# A nanobody against an Hpt domain-containing protein, change by change

The surface this nanobody covers on its target, a bacterial Hpt domain-containing protein, is mostly helical, with a few loop residues alongside. It offers a hydrophobic patch of methionine, phenylalanine and leucine, a pair of neighbouring arginines, and a stretch rich in small and polar side chains. All structures and binding outcomes here come from computation, not experiment.

Target sequence: MTVNDLKTYGANTEEGLRRCMNNESFYLRLVKMIPGDANFPKLYDAVENGDLDIAFEAAHALKGSAGNLSLTPIFAPISEITEILRARTQTDYSALINQIREARDELAHICEE

Starting nanobody: DVQLVESGGGLVQAGGSLRLSCAASGFTIGSNIMYWGRQAPGKGREWVSGIAPRIDYTYYASSVKGRFTISRDNAKNTLYLQMNNLKPEDTALYYCATDVQTGTGDSSYTDYWGQGTQVTVSS

Predicted structure:
Amino acid sequence: MTVNDLKTYGANTEEGLRRCMNNESFYLRLVKMIPGDANFPKLYDAVENGDLDIAFEAAHALKGSAGNLSLTPIFAPISEITEILRARTQTDYSALINQIREARDELAHICEE
Amino acid sequence: DVQLVESGGGLVQAGGSLRLSCAASGFTIGSNIMYWGRQAPGKGREWVSGIAPRIDYTYYASSVKGRFTISRDNAKNTLYLQMNNLKPEDTALYYCATDVQTGTGDSSYTDYWGQGTQVTVSS
């Protein structure tokens, strides 16, 4: 997996590298850890179970991680779901959850290459 | 009000140890990539160490690897740098730094730096 692969995925790699001291190996290592973040299954399960306190905590943590690395395909939908969950709104989250899952799964595939 | 305040610098003999602290306010250090940098007299800034959010994955410059240890205490919102086996070439102003989201986009981050704490290592 290369920085260019992440660019093609849609990450703002220039900003992500800047936040990682312009150290490419440190940046790529941190990106590789994102797909396995336990907050993804925690978010999916909490939303399915209607536990909006747990869902918000998981989403907020993922927002921080994706934002630090400028992983825009994850950051954009996670930011949106975080704000809706902040208010503890009871609504259908399935579209946003599917978007987050697809972005995470695509990143996971890239990181395995 | 993001603020970073370093402490723990001082004068120490070669081979000695110091522990630097960086007290953070206005954000949660556990949610951000945190850094230590240094600037020696007449030299540019260099990154010394970094620590990932929520996990203990760390980076060290080759000049300090094995001698320095970065850590954090999330309960105290404080970042640390343990410096062992100090050398005269470690003499520098040491500062902590991070980027904090100040807007709604992933490009809406602002970098923050502490004022620094002086470390002087005599031979």

Numbering runs sequentially along each chain, without an antibody scheme. At the start, the binder's CDR2 lies across target Phe26, Leu30 and Met33, while CDR1 reaches from target Arg19 and Met21 to Asn68. CDR3 meets target Arg18 and Arg19 and extends to Thr72 and Phe75. Each trial changes the current lead, the best binder so far, and is judged against it.

## Trial 1: Tyr109→His

The binder's Tyr109, in CDR3, rests against target Arg19 and Gly67. The Tyr109→His variant is predicted to perform worse than the starting design, which stays the lead. No reliable pose emerges, so I can only suggest that the smaller, more polar ring fills this space less well.

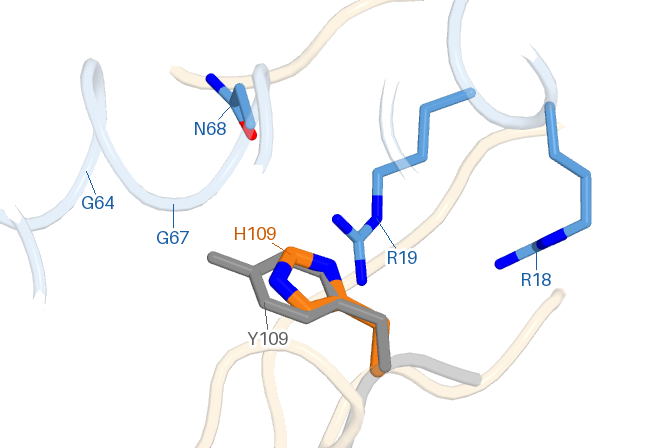
Tyr109→His, with the old side chain in gray, the new one in orange, and target Arg18, Arg19, Gly64, Gly67 and Asn68 in blue. Here and below, any dashes link polar atoms that lie close in one sampled model; only those that persist from model to model count as bonds in the text.

## Trial 2: Tyr57→Gln and Gln101→Asn

In CDR2, Tyr57 lies over target Phe26, Arg29, Leu30 and Met33, while Gln101 in CDR3 just grazes target Lys63 and Phe75. Together, these changes are expected to make binding much weaker, and both are dropped. The variant cannot be placed with confidence, and the loss could come from either change or from their combination.

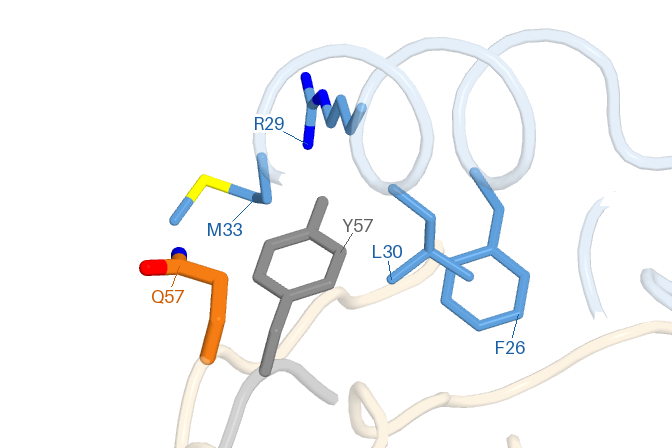
Tyr57→Gln beside target Phe26, Arg29, Leu30 and Met33.

## Trial 3: Asp111→Lys

Asp111 in CDR3 forms a salt bridge with target Arg18. Predicted affinity goes up with Asp111→Lys, and this variant becomes the current lead.

The lysine hardly reaches Arg18, and the binder also loses the contacts of Tyr35 with target Cys20 and Tyr57 with target Met33. Trading a salt bridge for a like charge would ordinarily cost something, and the contacts do not explain the gain.

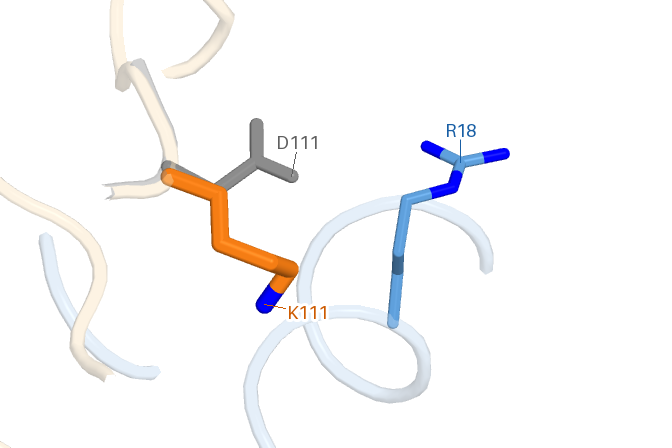
Asp111→Lys beside target Arg18.

## Trial 4: Ser31→Gly and Ile55→Pro

Ser31 in CDR1 makes a backbone hydrogen bond to target Asn68, and Ile55 in CDR2 leans on target Met33. According to the prediction, the two changes make the binder better at holding the target, and both are carried forward.

Glycine keeps the hydrogen bond, which needs no side chain. Proline keeps the contact with target Met33, and binder Tyr57 regains its own. Proline may stiffen CDR2, or glycine may ease the CDR1 backbone, but neither can be credited alone.

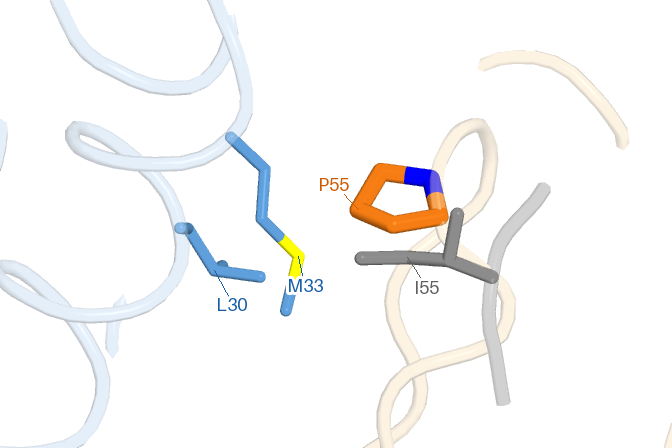
Ile55→Pro with target Leu30 and Met33.

## Trial 5: Arg54→Lys

Arg54 in CDR2 pairs with target Asp37 in the starting design, but in the current lead it only brushes target Ala61 and Ser65. Arg54→Lys is predicted to be neutral for binding, so arginine stays. Lysine just reaches Ala61, and exchanging one loosely engaged positive side chain for another probably alters little.

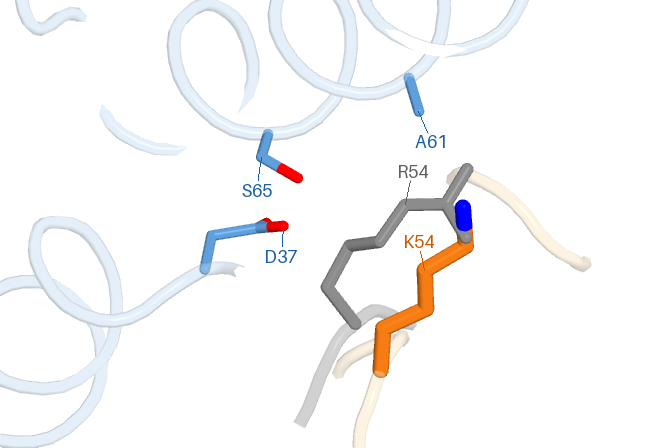
Arg54→Lys near target Asp37, Ala61 and Ser65.

## Trial 6: Tyr109→Phe

This change removes the hydroxyl from the CDR3 ring that lies against target Arg19 and Gly67. In the model, the variant performs worse than the current lead and is set aside.

Phenylalanine keeps both contacts, but binder Asp106 no longer sits against target Thr72. The hydroxyl may help position the surrounding loop. With histidine also falling short, an aromatic ring alone seems insufficient.

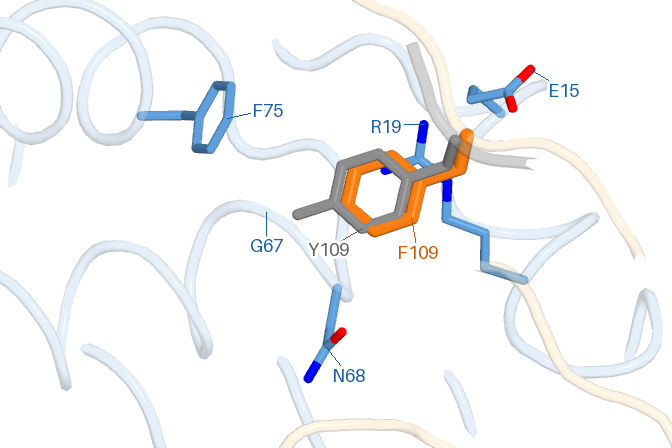
Tyr109→Phe among target Glu15, Arg19, Gly67, Asn68 and Phe75.

## Trial 7: Asp99→Tyr

Asp99 in CDR3 touches target Arg19, its initial salt bridge to target Arg18 now absent. Adding Asp99→Tyr is expected to leave binding about the same, and the lead is unchanged. Tyrosine lies against both arginines, so its extra packing may simply offset the loss of a complementary negative charge.

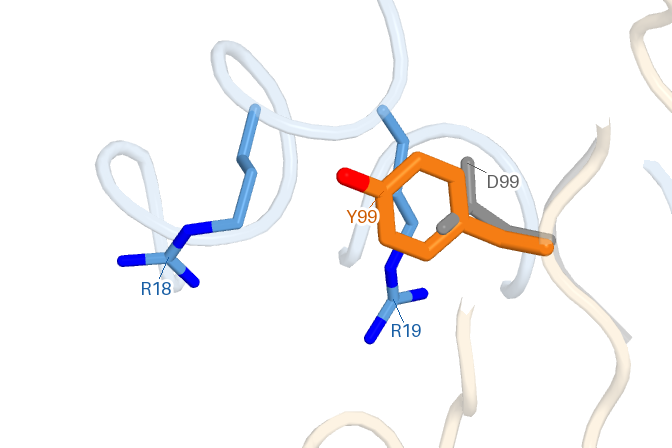
Asp99→Tyr beside target Arg18 and Arg19.

## Trial 8: Asn32→Tyr

Asn32 in CDR1 makes only glancing contact with target Asn68. Predicted affinity rises with Asn32→Tyr, and the change joins the current lead.

Tyrosine touches Asn68 just as lightly, so direct contacts do not account for the improvement. The larger side chain might steady CDR1 between binder Gly31 and Ile33, which both engage Asn68, but that is conjecture.

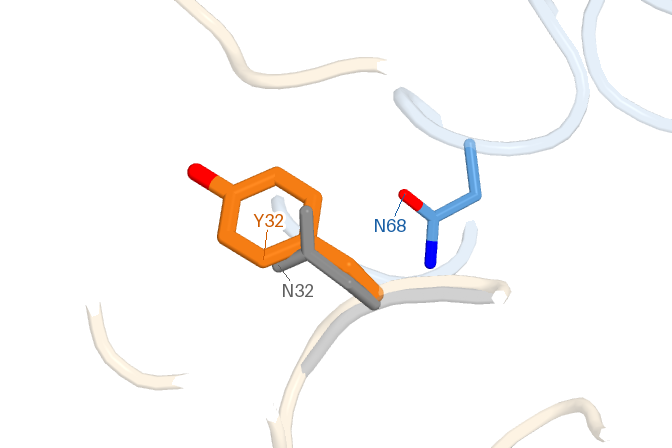
Asn32→Tyr beside target Asn68.

## Trial 9: Gln101→Lys

The binder's Gln101 sits at the fringe of the interface, skimming target Lys63 and Phe75. According to the prediction, Gln101→Lys makes the binder worse at holding the target, so glutamine stays.

Lysine settles against Phe75, but binder Asp106 loses its packing against target Ser70. A positive charge near target Lys63 may be unwelcome, or the change may nudge CDR3 out of place.

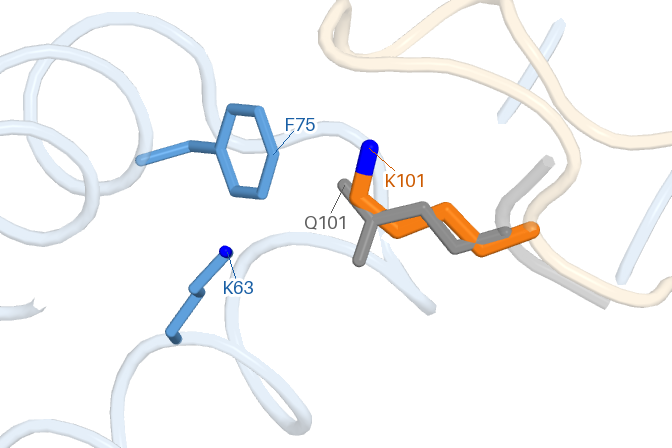
Gln101→Lys with target Lys63 and Phe75.

## Trial 10: Gln101→Asp

Here the same glutamine, lightly touching target Lys63 and Phe75, gives way to a shorter, acidic residue. The change is computed to be detrimental to binding and is not kept.

Aspartate only grazes Phe75, and binder Asp106 loses its packing against target Ser70, Thr72 and Phe75. Since either charge does harm, I suspect that glutamine helps maintain the loop shape that presents Asp106.

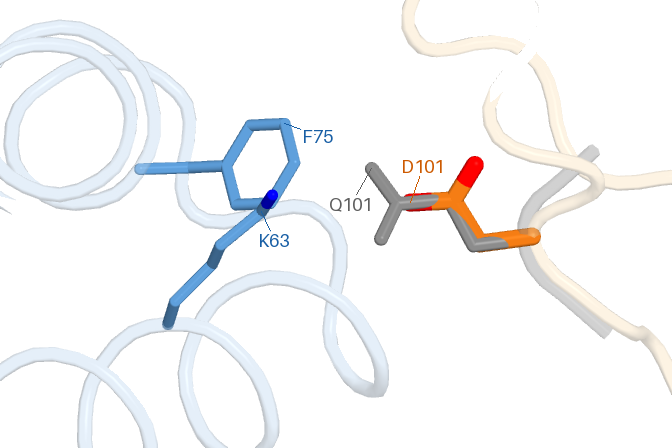
Gln101→Asp with target Lys63 and Phe75.

## Trial 11: Ile33→Met

The binder's Ile33, in CDR1, nestles against target Phe26 and Asn68. The Ile33→Met variant is predicted to perform worse than the current lead, which keeps isoleucine.

Methionine retains both partners and adds target Leu30. Elsewhere, binder Asp106 gains a backbone hydrogen bond to target Ser70, while binder Ser107 and Tyr109 reach target Glu15 and Asn68, respectively. These added contacts do not explain a loss. Perhaps flexible methionine costs more to hold still than compact, branched isoleucine.

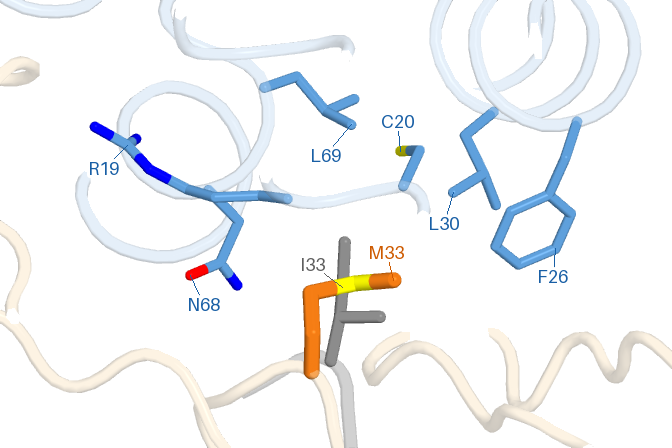
Binder Ile33→Met among target Arg19, Cys20, Phe26, Leu30, Asn68 and Leu69.

## Trial 12: Gly105→Glu

Gly105 in CDR3 is only just in contact with target Phe75. Adding Gly105→Glu should make no real difference to predicted binding, and glycine stays. Glutamate likewise only skims Phe75 and probably faces solvent. Binder Asp106 loses its packing against target Ser70 and Thr72, so such losses do not always carry a penalty.

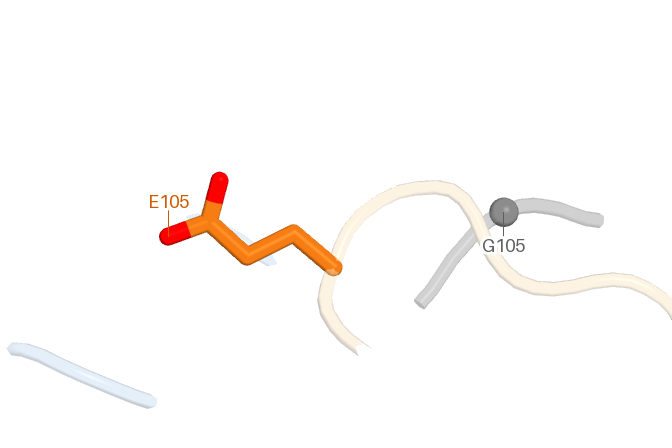
Gly105→Glu, with the old binder laid onto the new pose and no target residue close enough to draw.

## Trial 13: Ile33→Pro and Arg54→Ser

Binder Ile33 contacts target Phe26 and Asn68, and binder Arg54 now rests on target Ala61. Predicted affinity falls sharply with the two changes, and neither is kept.

Proline holds Asn68 but loses Phe26, which binder Tyr35 picks up, and serine finds no lasting partner. Also gone are the hydrogen bond from binder Tyr57 to target Arg29 and the packing of binder Ala52 and Asp106 against target Leu30 and Thr72, respectively. Proline could distort the backbone, but its effect cannot be separated from that of losing arginine.

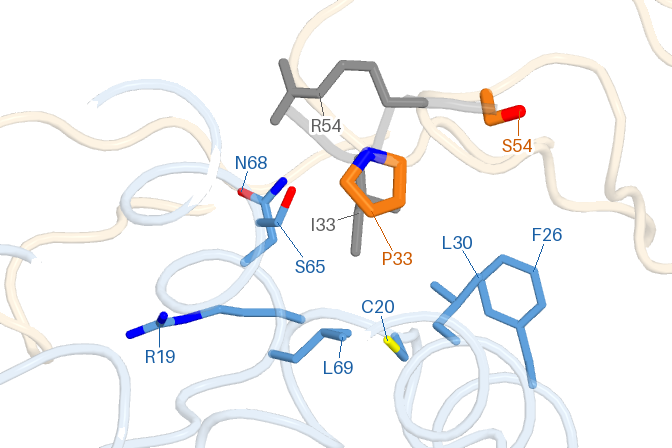
Ile33→Pro and Arg54→Ser with target residues including Phe26, Leu30, Ser65 and Asn68.

## Trial 14: Ile33→Tyr

This time an aromatic ring replaces the binder's isoleucine against target Phe26 and Asn68. According to the prediction, the binder becomes far worse at holding the target, and the lead stands. There is no trustworthy pose to inspect, but tyrosine is plausibly too bulky for a space that suits isoleucine.

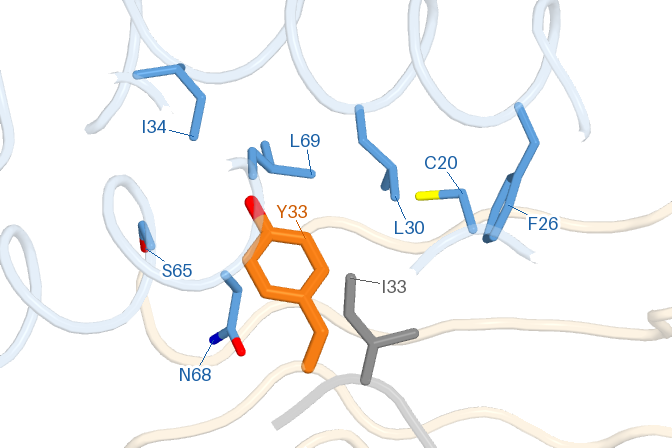
Ile33→Tyr among target Cys20, Phe26, Leu30, Ile34, Ser65, Asn68 and Leu69.

## Trial 15: Asp106→Thr and Ser108→Gly

Asp106 in CDR3 hydrogen-bonds to target Ser70 and Thr72, lies against both and Phe75, and bonds through its backbone to target Arg19. Binder Ser108 merely brushes Arg19. The two changes together are predicted to be neutral for binding and are not adopted.

Threonine preserves the network except for a bond to the Thr72 backbone, while glycine makes no stable contact. A small hydroxyl-bearing residue can apparently do much of the aspartate's job.

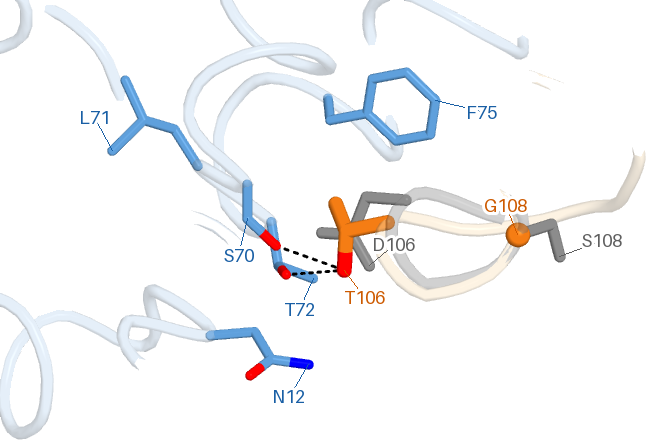
Asp106→Thr and Ser108→Gly with target Asn12, Ser70, Leu71, Thr72 and Phe75.

## Trial 16: Asp106→Trp

Binder Asp106, with its hydrogen bonds to target Arg19, Ser70 and Thr72, is now changed alone. The modelled variant performs worse than the current lead and is dropped. Tryptophan lies against target Asn12, Thr72 and Phe75 but makes none of those bonds, suggesting that bulk is a poor substitute for polar pairing here.

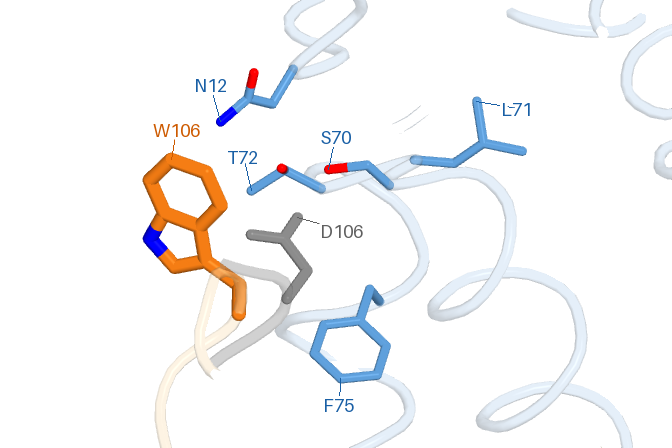
Asp106→Trp with target Asn12, Ser70, Leu71, Thr72 and Phe75.

## Trial 17: Tyr35→Arg

In the current lead, Tyr35 of CDR1 leans on target Met21. Adding Tyr35→Arg is expected to leave binding much as it is, so tyrosine stays.

Arginine contacts target Arg19 and Met21 but brings its charge close to target Arg18, which binder Lys111 now lies against. Binder Tyr57 loses target Phe26 and its bond to Arg29, and binder Asp106 loses packing against target Thr72. Gains and losses may roughly cancel.

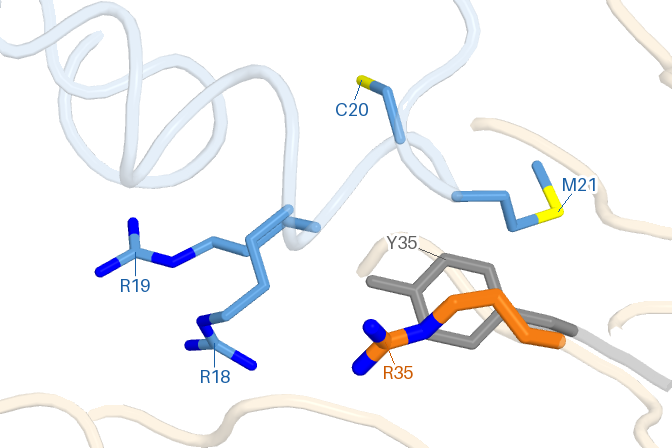
Tyr35→Arg beside target Arg18, Arg19, Cys20 and Met21.

## Trial 18: Asp106→Gly and Tyr109→Phe

Within CDR3, Asp106 engages target Arg19, Ser70, Thr72 and Phe75, while Tyr109 covers target Arg19 and Gly67. Predicted affinity drops steeply for the double variant, and the lead is unchanged.

Phenylalanine keeps the ring contacts, but glycine retains only the backbone bond to Arg19. Tyr109→Phe alone costs less, albeit in an earlier lead, so removing the aspartate side chain probably adds to the damage.

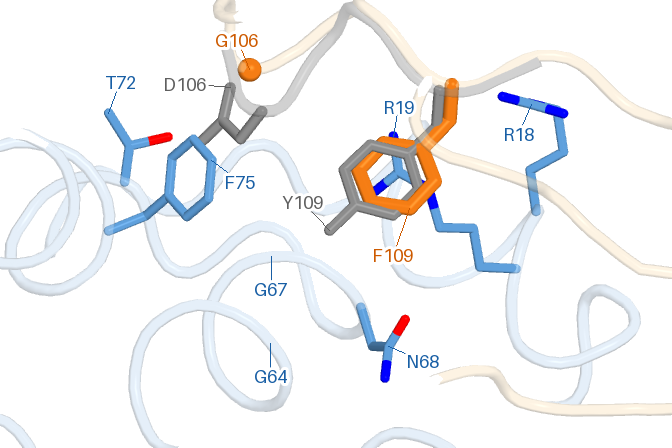
Asp106→Gly and Tyr109→Phe with target residues including Arg19, Gly67, Thr72 and Phe75.

## Trial 19: Tyr57→Ala

Binder Tyr57 spans target Phe26, Arg29, Leu30 and Met33 and hydrogen-bonds to Arg29. According to the prediction, Tyr57→Ala leaves the binder about as good at holding the target, and tyrosine is retained.

Alanine only grazes Phe26, Arg29 and Leu30, but the backbone of binder Thr58 gains a hydrogen bond to Arg29, which may compensate. Losing the ring is therefore unlikely, by itself, to explain trial 2.

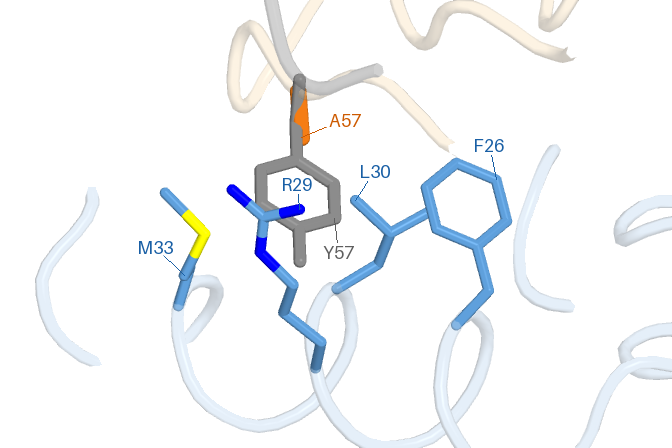
Tyr57→Ala beside target Phe26, Arg29, Leu30 and Met33.

## What this target wants from a binder

The best design is the lead from trial 8, carrying Ser31→Gly, Asn32→Tyr, Ile55→Pro and Asp111→Lys. Its predicted binding is far better than that of the start, and its interface is modelled with confidence.

Final nanobody: DVQLVESGGGLVQAGGSLRLSCAASGFTIGGYIMYWGRQAPGKGREWVSGIAPRPDYTYYASSVKGRFTISRDNAKNTLYLQMNNLKPEDTALYYCATDVQTGTGDSSYTKYWGQGTQVTVSS

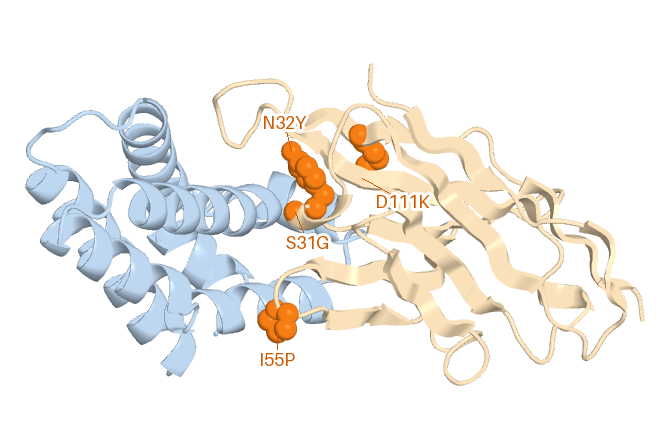
The whole final complex, with the target in pale blue, the binder in pale orange and side chains that differ from the start as orange spheres.

The predictions favor compact, branched isoleucine at binder position 33, against target Phe26 and Asn68, and tyrosine at 109, over target Arg19 and Gly67. At 106 they favor a small side chain that hydrogen-bonds to target Ser70 and Thr72: aspartate, or threonine as tested alongside Ser108→Gly. Around these, binder Tyr35, Trp47 and Tyr59 gather on target Met21, while binder Ala52, Pro55 and Tyr57 cover target Leu30 and Met33.

They also favor Tyr32, Gln101 and Lys111 in the binder, although these scarcely touch the target, and Gly31 with Pro55 as a pair. Binder positions 35, 54, 57, 99 and 105 each tolerate the single change tried, without gain.

The changes to avoid, on these predictions, are methionine or tyrosine at 33, histidine or phenylalanine at 109, either charge at 101 and tryptophan at 106. The same goes for the pairs Tyr57→Gln with Gln101→Asn, Ile33→Pro with Arg54→Ser, and Asp106→Gly with Tyr109→Phe.